The target was a DUF192 domain-containing protein from Candidatus Aminicenantes.

Target sequence: MCEGREVKQNIHFKLIHSKKIRNIIFSCLAFFLVLSSLECGKKKFVKIFLPDGFSITAEVAISDEERQLGLMFREKLNHDQGMIFVFKDEDFHFIWMKNMKISIDILWLDKEKRIVHIERNVPPCKKPPCASYSSKIPAMYVLEIKAGTADKNQLKLYDRLEFILK

Starting nanobody (VHH), numbered sequentially along the chain: EVQLVESGGGLVQPGGSLRLSCAASGFTFTSDDAIGWVRRAPGKGEELVAYIELENGLTDYADSVKGRFTISADISKNTAYLQMNSLRVEDTAVYYCAKGRVFRVAKLYHWGQGTLVTVSS

Computed backbone of the complex, before any changes:
């Protein structure tokens, strides 16, 4: 992932006689390089243990960009896979199904990692309008898993999930 | 400036009704907005009692108020409403109007100051 190519094709500064324009180009390039470095991260995963001992390998979405992408456009999700959204504060976190291709279960967890709300078998959005979902009390985490997994593992309100984020 | 202003709170007897209003000032509601009503009773946590997505008119309610409360919005008047019927003592709370935008993952980020609803004989 971090071996991305840094190809600079317009290094013909000879044609730019204005110091002001050349300085702006340098500033933009420096800013771009900094942004590229910040985006050169590796996907993180966490094991989440359900009360029955079943484990989910969840992709961690903690940055704004990771959370906004979420599982959009994903065409497949196995029963032991998911994504956990990590927030800075407890709040009413809305999950919008736009661009979702698969059905999911959505679990909202409080800061004690207990399920405070469950939306089961949420369908993908094939055409607008696309629904949004939220817990009714504040949550710290949202776990998206394959539809049917919550029922298969008998998940219910106030079950505590076990996981460690670094 | 940009504000959400709640009105319509007050003292009401059990079984009564109130209608709360939430008016946008300094900006307009757009179809991308979601409006929610959050309540906080003394010594209790926050509860999202209702929300509406303005583009599609979709609504949802907390189980505690389902069948008794109705959220609505009139975008042309820049106002959202919460009709509260069959009020109970446990509905006593400060009610906040809040706005967010509908994104893949979103929250309510623009809040009003709240209006007090007291249900008491």
């Amino acid at each position: 992932m971090c071996e991305g190519r840094e190809v600079k094709q317009n290094i013909h500064f000879k044609l730019i006689h204005s110091k002001k324009i050349r300085n702006i180009i340098f500033s933009c390039l420096a800013f771009f390089l900094v942004l590229s470095s910040l985006e050169c991260g590796k996907k993180k995963f966490v094991k989440i243990f359900l009360p029955d001992g079943f484990s989910i390998t969840a992709e961690v979405a903690i940055s704004d960009e990771e959370r906004q992408l979420g599982l959009m456009f994903r065409e497949k999700l196995n029963h032991d896979q998911g994504m956990i959204f990590v927030f800075k504060d407890e709040d009413f976190h809305f999950i919008w199904m736009k661009n979702m291709k698969i059905s999911i279960d959505i679990l909202w967890l409080d800061k004690e990692k207990r399920i405070v709300h469950i939306e089961r078998n949420v369908p993908p959005c094939k055409k607008p309008p696309c629904a949004s979902y939220s817990s009714k009390i504040p949550a710290m985490y949202v776990l998206e898993i394959k539809a049917g997994t919550a029922d298969k593992n008998q998940l219910k309100l106030y079950d505590r999930l076990e996981f460690i984020l670094k | 400036e940009v504000q959400l202003v709640e009105s319509g709170g007050g003292l009401v007897q059990p079984g009564g009704s109130l209608r709360l209003s939430c008016a946008a000032s300094g900006f307009t509601f757009t179809s991308d907005d979601a409006i929610g009503w959050v309540r906080r009773a003394p010594g209790k946590g926050e509860e999202l009692v209702a929300y509406i997505e303005l583009e599609n008119g979709l609504t949802d309610y907390a189980d505690s108020v389902k069948g008794r409360f109705t959220i609505s919005a009139d975008i042309s008047k820049n106002t959202a409403y919460l009709q509260m019927n069959s009020l109970r003592v446990e509905d006593t709370a400060v009610y906040y109007c809040a706005k967010g935008r509908v994104f893949r993952v979103a929250k309510l980020y623009h809040w009003g100051q709240g209006t007090l609803v007291t249900v008491s004989s």

All structures and effects on binding were computed, not measured.

Trial 1 introduced p.Phe103Arg into CDR3 of the starting design, the first template. The phenylalanine had only grazed target Gln68 and Trp96. With this mutation, the binder was predicted to grip the target far more tightly than the template did. Arg103 formed a salt bridge with target Asp64 and lay against Gln68, suggesting that a long, positively charged side chain made use of an acidic partner that the ring could not. The variant became the template.

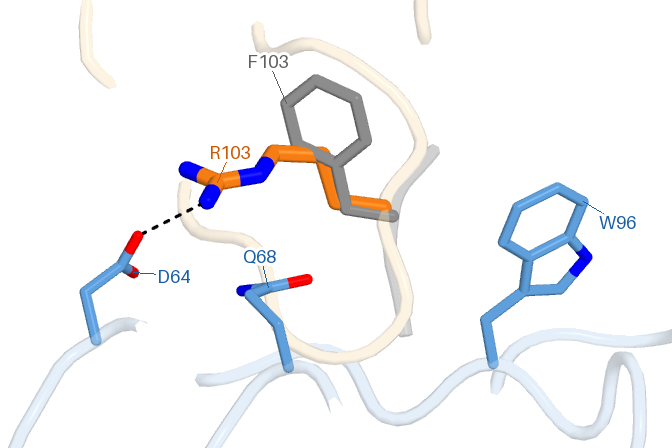
Close-up of p.Phe103Arg, with the old side chain in gray, the new one in orange, and target Asp64, Gln68 and Trp96 in blue. Throughout, dashed lines are the polar contacts of just the one model drawn; the discussion ignores those that don't recur across predictions.

Trial 2 tested p.Leu58Ile in CDR2, where leucine rested on target Ala131. The mutation was expected to leave the binder about as able to bind as before. Isoleucine met the same alanine, so this small nonpolar contact seemed indifferent to where the side chain branched. The template was kept.

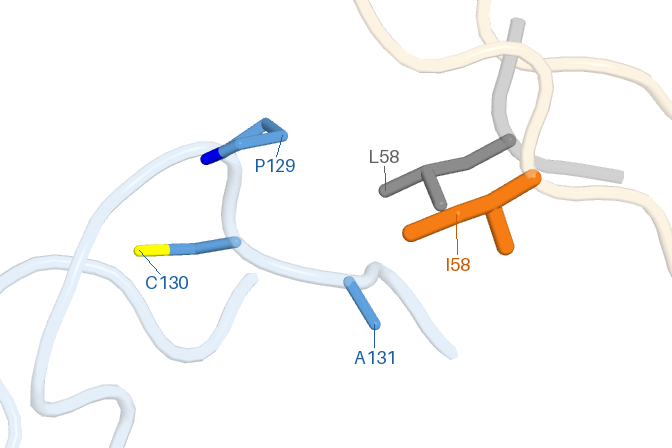
Binder mutation p.Leu58Ile beside target Pro129, Cys130 and Ala131.

Trial 3 made p.Arg104Trp in CDR3. The arginine lay against target Gln68 and Met72, hydrogen-bonded to Gln68 through its backbone, and formed a salt bridge with Glu144. Both its backbone and its side chain also bonded to the backbone of target Trp96. The variant's affinity was estimated to be far lower than the template's. Tryptophan kept only the packing against Gln68, while binder Val102 lost target Trp96 and binder Arg103 lost target Asp64 and Gln68. The bulky, neutral ring probably both forfeited the charge pair and disturbed the neighboring loop residues. It was not carried forward.

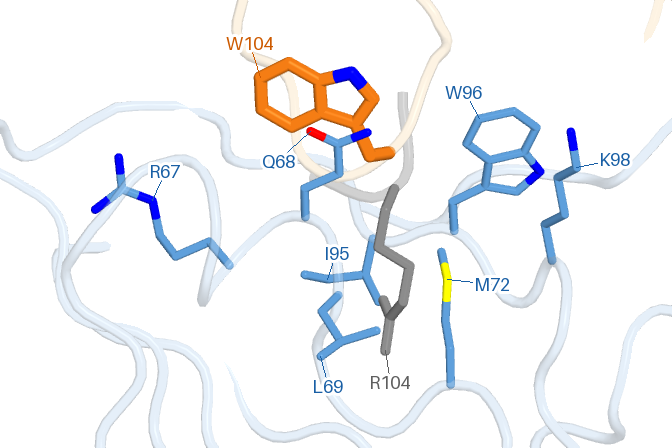
Binder mutation p.Arg104Trp among target residues including Gln68, Met72 and Trp96.

Trial 4 examined p.Val105Ile in CDR3. Valine sat against target Arg67, Phe85, Phe87 and Ile95, and its backbone hydrogen-bonded to Gln68. Once mutated, the binder was predicted to hold the target more loosely than the template did. Isoleucine preserved these contacts except the one with Ile95, which suggested that the site had little room for a larger side chain. Valine was retained.

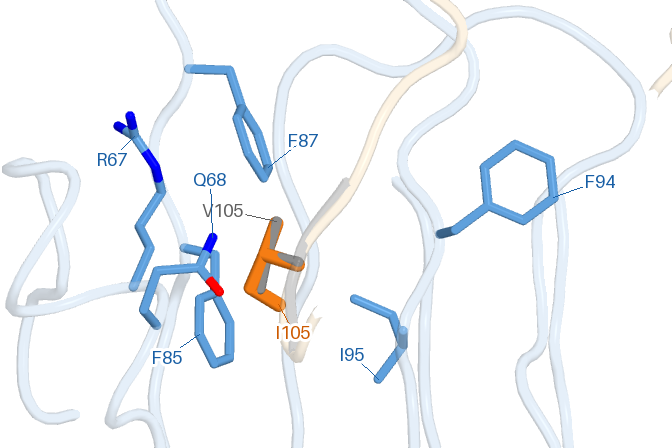
Binder mutation p.Val105Ile with target Arg67, Phe85, Phe87 and Ile95.

Trial 5 applied p.Arg104Ser to the binder residue that paired with target Glu144. This was predicted to leave the binder far less able to bind. Serine hydrogen-bonded to target Gln68, touched Trp96 and kept the bond between their backbones, but reached neither Met72 nor Glu144. Local hydrogen bonds apparently could not replace length and charge, and the template stood.

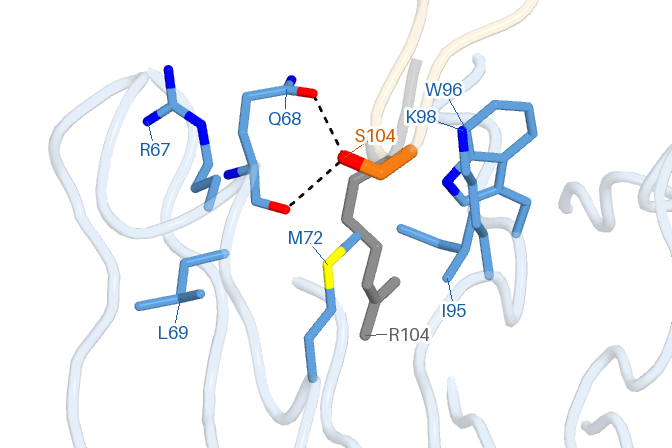
Binder mutation p.Arg104Ser near target Gln68, Met72 and Trp96.

Trial 6 introduced p.Leu108Ser in CDR3, where leucine leaned on target Phe94. The variant's estimated affinity was far below the template's. No reliable arrangement of the complex emerged, so the contacts of serine could not be assigned. A polar group may have been poorly suited to the surroundings of the aromatic ring, but this remained conjecture. Leucine was kept.

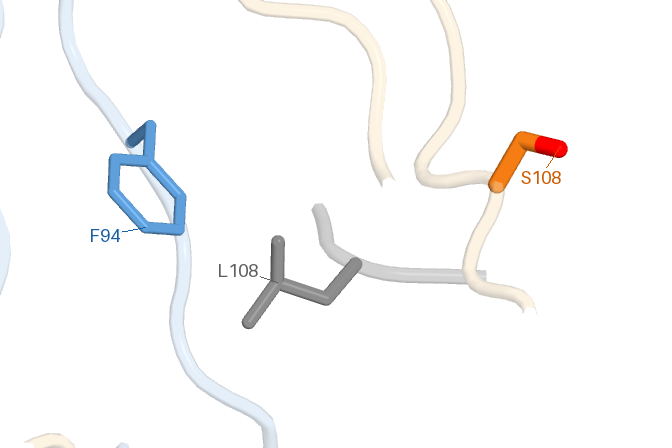
Binder mutation p.Leu108Ser, laid onto the template's pose, beside target Phe94.

Trial 7 tested p.Arg104Gln, replacing the arginine that contacted target Gln68, Met72, Trp96 and Glu144. With glutamine in place, the modelled grip on the target was far looser than the template's. Glutamine preserved the hydrogen bonds and packing, and also rested on Trp96, but made no salt bridge with Glu144. This pointed to positive charge as the missing feature. The template was unchanged.

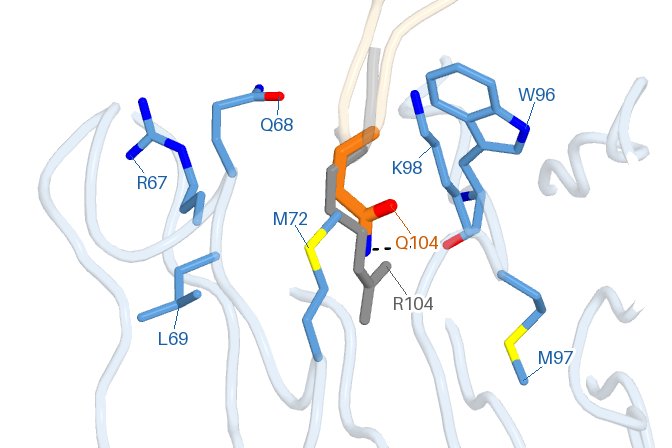
Binder mutation p.Arg104Gln alongside target Gln68, Met72 and Trp96.

Trial 8 made p.Leu108Asn at the leucine adjoining target Phe94. The mutation was expected to leave the binder much less able to bind. As with serine, the binder could not be placed with confidence, so no contacts explained the result. Because asparagine is near leucine in size, polarity seemed a likelier cause than lost bulk. The mutation was set aside.

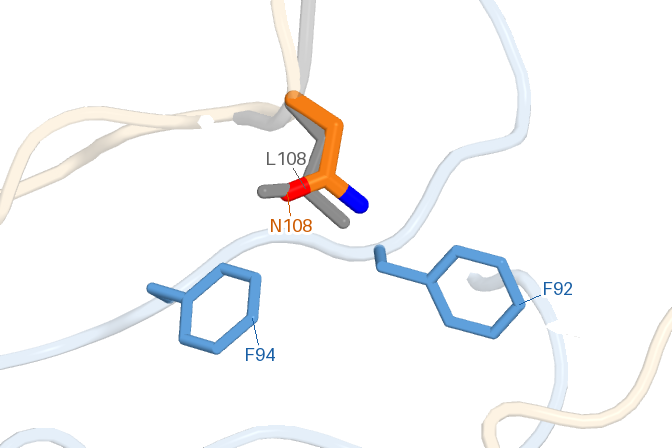
Binder mutation p.Leu108Asn with target Phe92 and Phe94.

Trial 9 examined p.Arg104His at the binder's salt bridge to target Glu144. The affinity of this variant was computed to be far lower than that of the template. Histidine still met target Gln68 and Met72 and bonded to the Trp96 backbone, but lost the salt bridge and the hydrogen bond to Gln68. It was probably too short and too rarely protonated to stand in for arginine, which was retained.

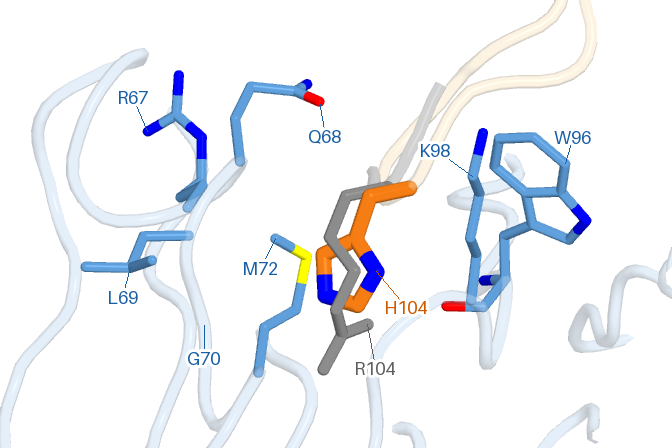
Binder mutation p.Arg104His next to target Gln68, Met72 and Trp96.

Trial 10 introduced p.Arg103Ile, where arginine paired with target Asp64 and lay against Gln68. The mutated binder was predicted to grip the target far more loosely than the template did. Isoleucine only brushed target Gln68 and Trp96, much as the original phenylalanine had, so the loss of the charge pair was the likely cause. The template was kept.

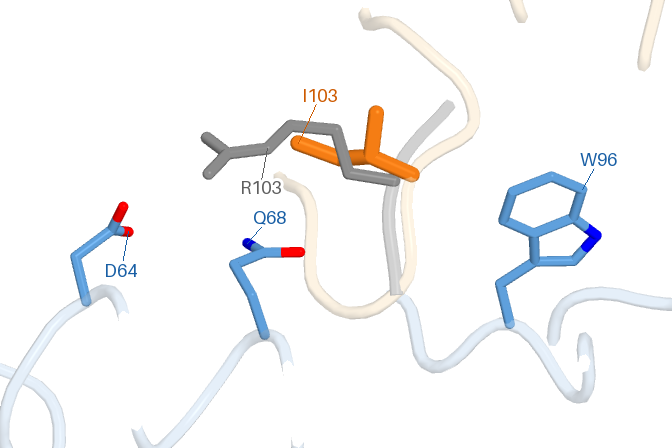
Binder mutation p.Arg103Ile with target Asp64, Gln68 and Trp96.

Trial 11 applied p.Arg103Val to the same partner of target Asp64 and Gln68. It was predicted to leave the binder far less able to bind. Valine did pack against Gln68 but offered nothing to Asp64, which implied that the salt bridge mattered more than the packing. Arg103 stayed in the template.

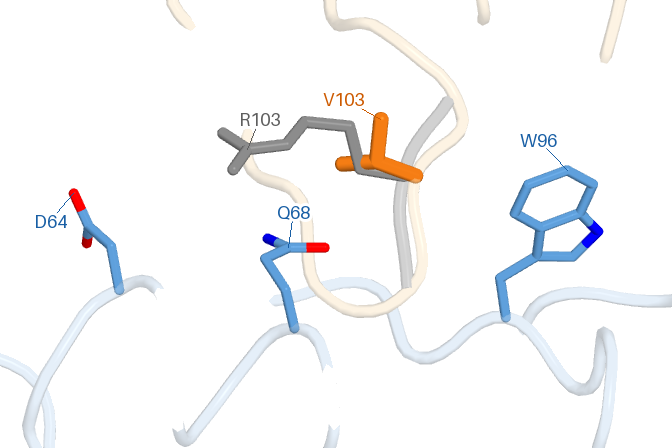
Binder mutation p.Arg103Val beside target Asp64, Gln68 and Trp96.

Trial 12 tested p.Ala34Leu in CDR1, where alanine made no consistent contact with the target. The variant's affinity was estimated to be higher than the template's. Leucine reached target Phe94, joining binder Tyr51 and Leu108 around that ring. Binder Lys107 no longer packed against target Asp91, but the added hydrophobic contact apparently outweighed this. The variant, now carrying Leu34 and Arg103, became the template.

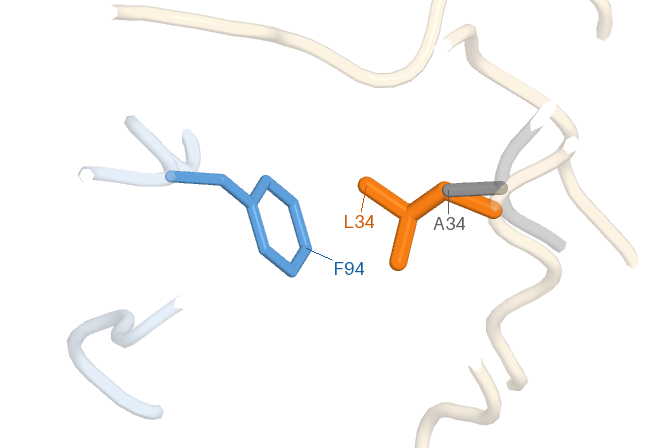
Binder mutation p.Ala34Leu next to target Phe94.

Trial 13 made p.Tyr51Leu in CDR2. The tyrosine rested on target Phe94 and hydrogen-bonded to the backbone of Ser132. After the change, the binder was expected to hold the target more loosely than the template did. Leucine still touched Phe94 but had no hydroxyl for Ser132, suggesting that this position benefited from both packing and a polar tip. Tyrosine was retained.

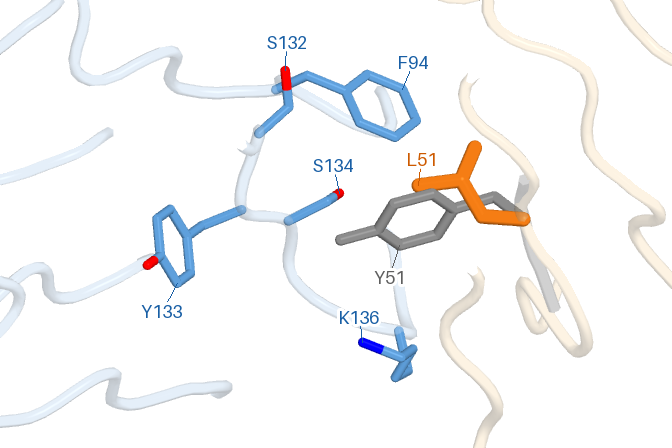
Binder mutation p.Tyr51Leu among target residues including Phe94 and Ser132.

Trial 14 examined p.Val105Ser at the valine surrounded by target Arg67, Phe85, Phe87 and Ile95. The mutation was predicted to leave the binder roughly as able to bind as the template. Serine kept the contacts with Arg67 and Phe85 and the backbone bond to target Gln68, while losing Phe87 and Ile95. Together with the isoleucine result, this suggested that the site tolerated a smaller residue more readily than a larger one. The template was unchanged.

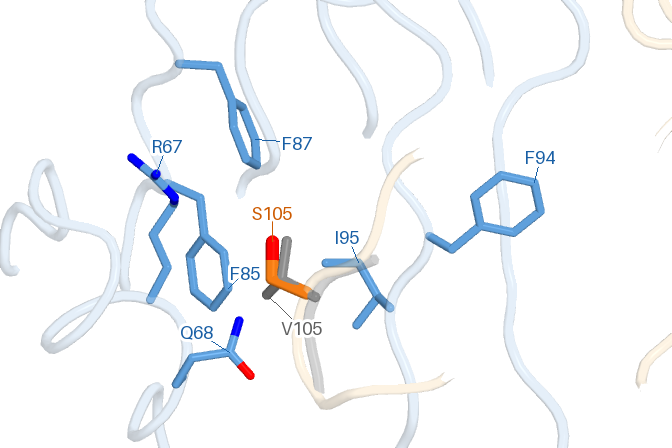
Binder mutation p.Val105Ser near target Arg67, Gln68, Phe85, Phe87 and Ile95.

Trial 15 introduced p.Leu108Ala at the CDR3 leucine that touched target Phe94. The variant's estimated affinity was close to the template's. Alanine had no persistent target contact, while binder Lys107 regained its packing against target Asp91. The contrast with serine and asparagine could have meant that polarity, more than small size, was harmful here. However, this template also carried Leu34, which may have compensated at Phe94, and the trials did not separate these explanations. Leu108 was kept.

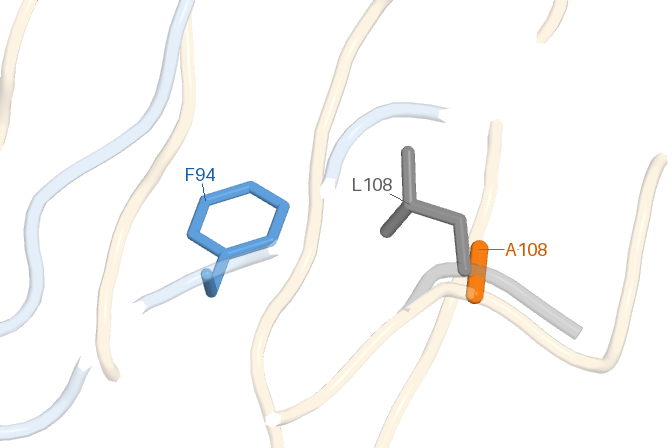
Binder mutation p.Leu108Ala alongside target Phe94.

Trial 16 tested p.Arg104Lys. In this template, the arginine lay against target Gln68, Met72 and Trp96 and paired with Glu144. With lysine, the binder was predicted to grip the target about as tightly as before. Lysine gave up the packing against Trp96 but kept the hydrogen bonds and the salt bridge. Of the replacements tried here, it alone paired with Glu144, supporting the inference that the position needed a long, cationic side chain. Arginine remained in the template.

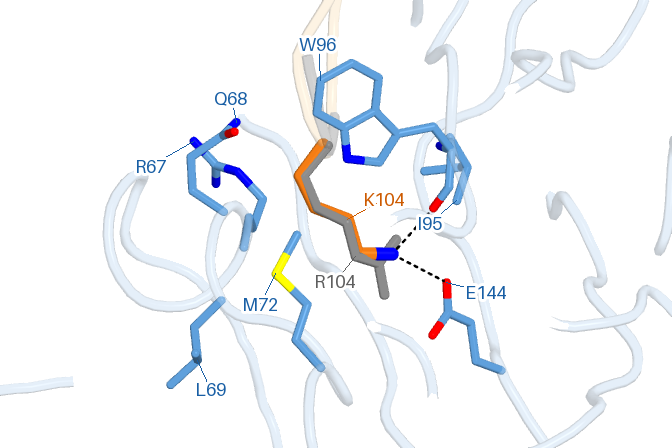
Binder mutation p.Arg104Lys with target Gln68, Met72, Trp96 and Glu144.

Trial 17 made p.Ala106Phe in CDR3, where alanine contributed only a hydrogen bond between its backbone and that of target Phe94. The mutation was expected to leave the binder better able to bind. Phenylalanine kept that bond and settled against target Phe94 and Ser132. Nearby, binder Arg104 gained packing against target Met100, as did binder Lys107 against target Asp91. The ring probably filled unused space and may have helped seat the loop. This variant became the template.

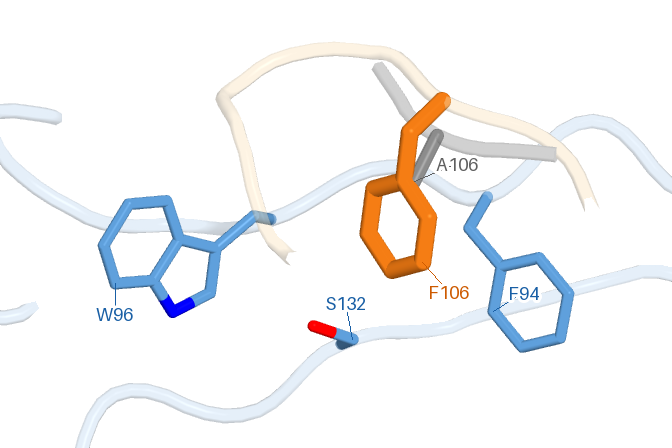
Binder mutation p.Ala106Phe beside target Phe94, Trp96 and Ser132.

Trial 18 examined p.Leu34Phe at the CDR1 leucine resting on target Phe94. The variant's affinity was estimated to be lower than the template's. The new ring also touched Phe94, but binder Glu53 lost its packing against target Ser132. Phenylalanine may have been too bulky or rigid for a space that leucine fitted, and it was not adopted.

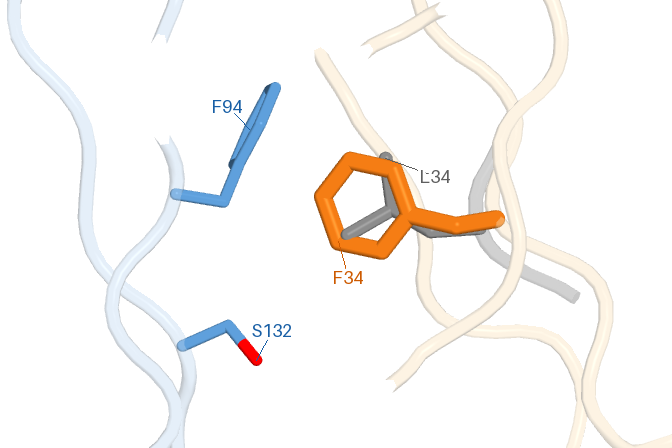
Binder mutation p.Leu34Phe with target Phe94 and Ser132.

The best design of the series was the variant from trial 17, which combined p.Ala34Leu, p.Phe103Arg and p.Ala106Phe. It was predicted to bind far better than the starting design, and its interface was modelled with confidence.

Final sequence: EVQLVESGGGLVQPGGSLRLSCAASGFTFTSDDLIGWVRRAPGKGEELVAYIELENGLTDYADSVKGRFTISADISKNTAYLQMNSLRVEDTAVYYCAKGRVRRVFKLYHWGQGTLVTVSS

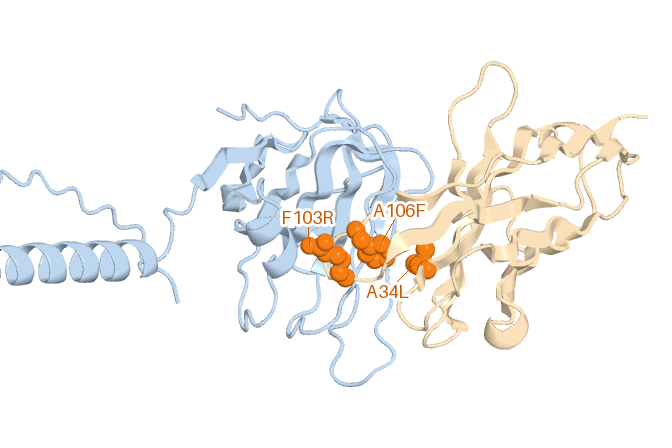
The whole final complex, with the target in pale blue, the binder in pale orange, and the side chains of binder Leu34, Arg103 and Phe106 as orange spheres.

Overall, the predictions favored a binder whose CDR3 offered long, positively charged side chains to the target's acidic residues: arginine at 103 for Asp64, and arginine or lysine at 104 for Glu144. The same loop made backbone hydrogen bonds to target Gln68, Phe94 and Trp96. They also favored hydrophobic cover for target Phe94, with leucine at binder position 34, phenylalanine at 106, and at 51 a tyrosine that also bonded to target Ser132. Binder position 105 suited a small residue, valine or serine, and 58 accepted leucine or isoleucine. Position 108 accepted leucine or, at least alongside Leu34, alanine. Framework contacts with target Phe92 and Lys136, and the salt bridge from binder Lys107 to target Asp91, were present but were not tested by mutation. The predictions disfavored uncharged residues at binder positions 103 and 104, added bulk at 105, an aromatic ring at 34, leucine at 51 and, in the template where they were tried, polar residues at 108.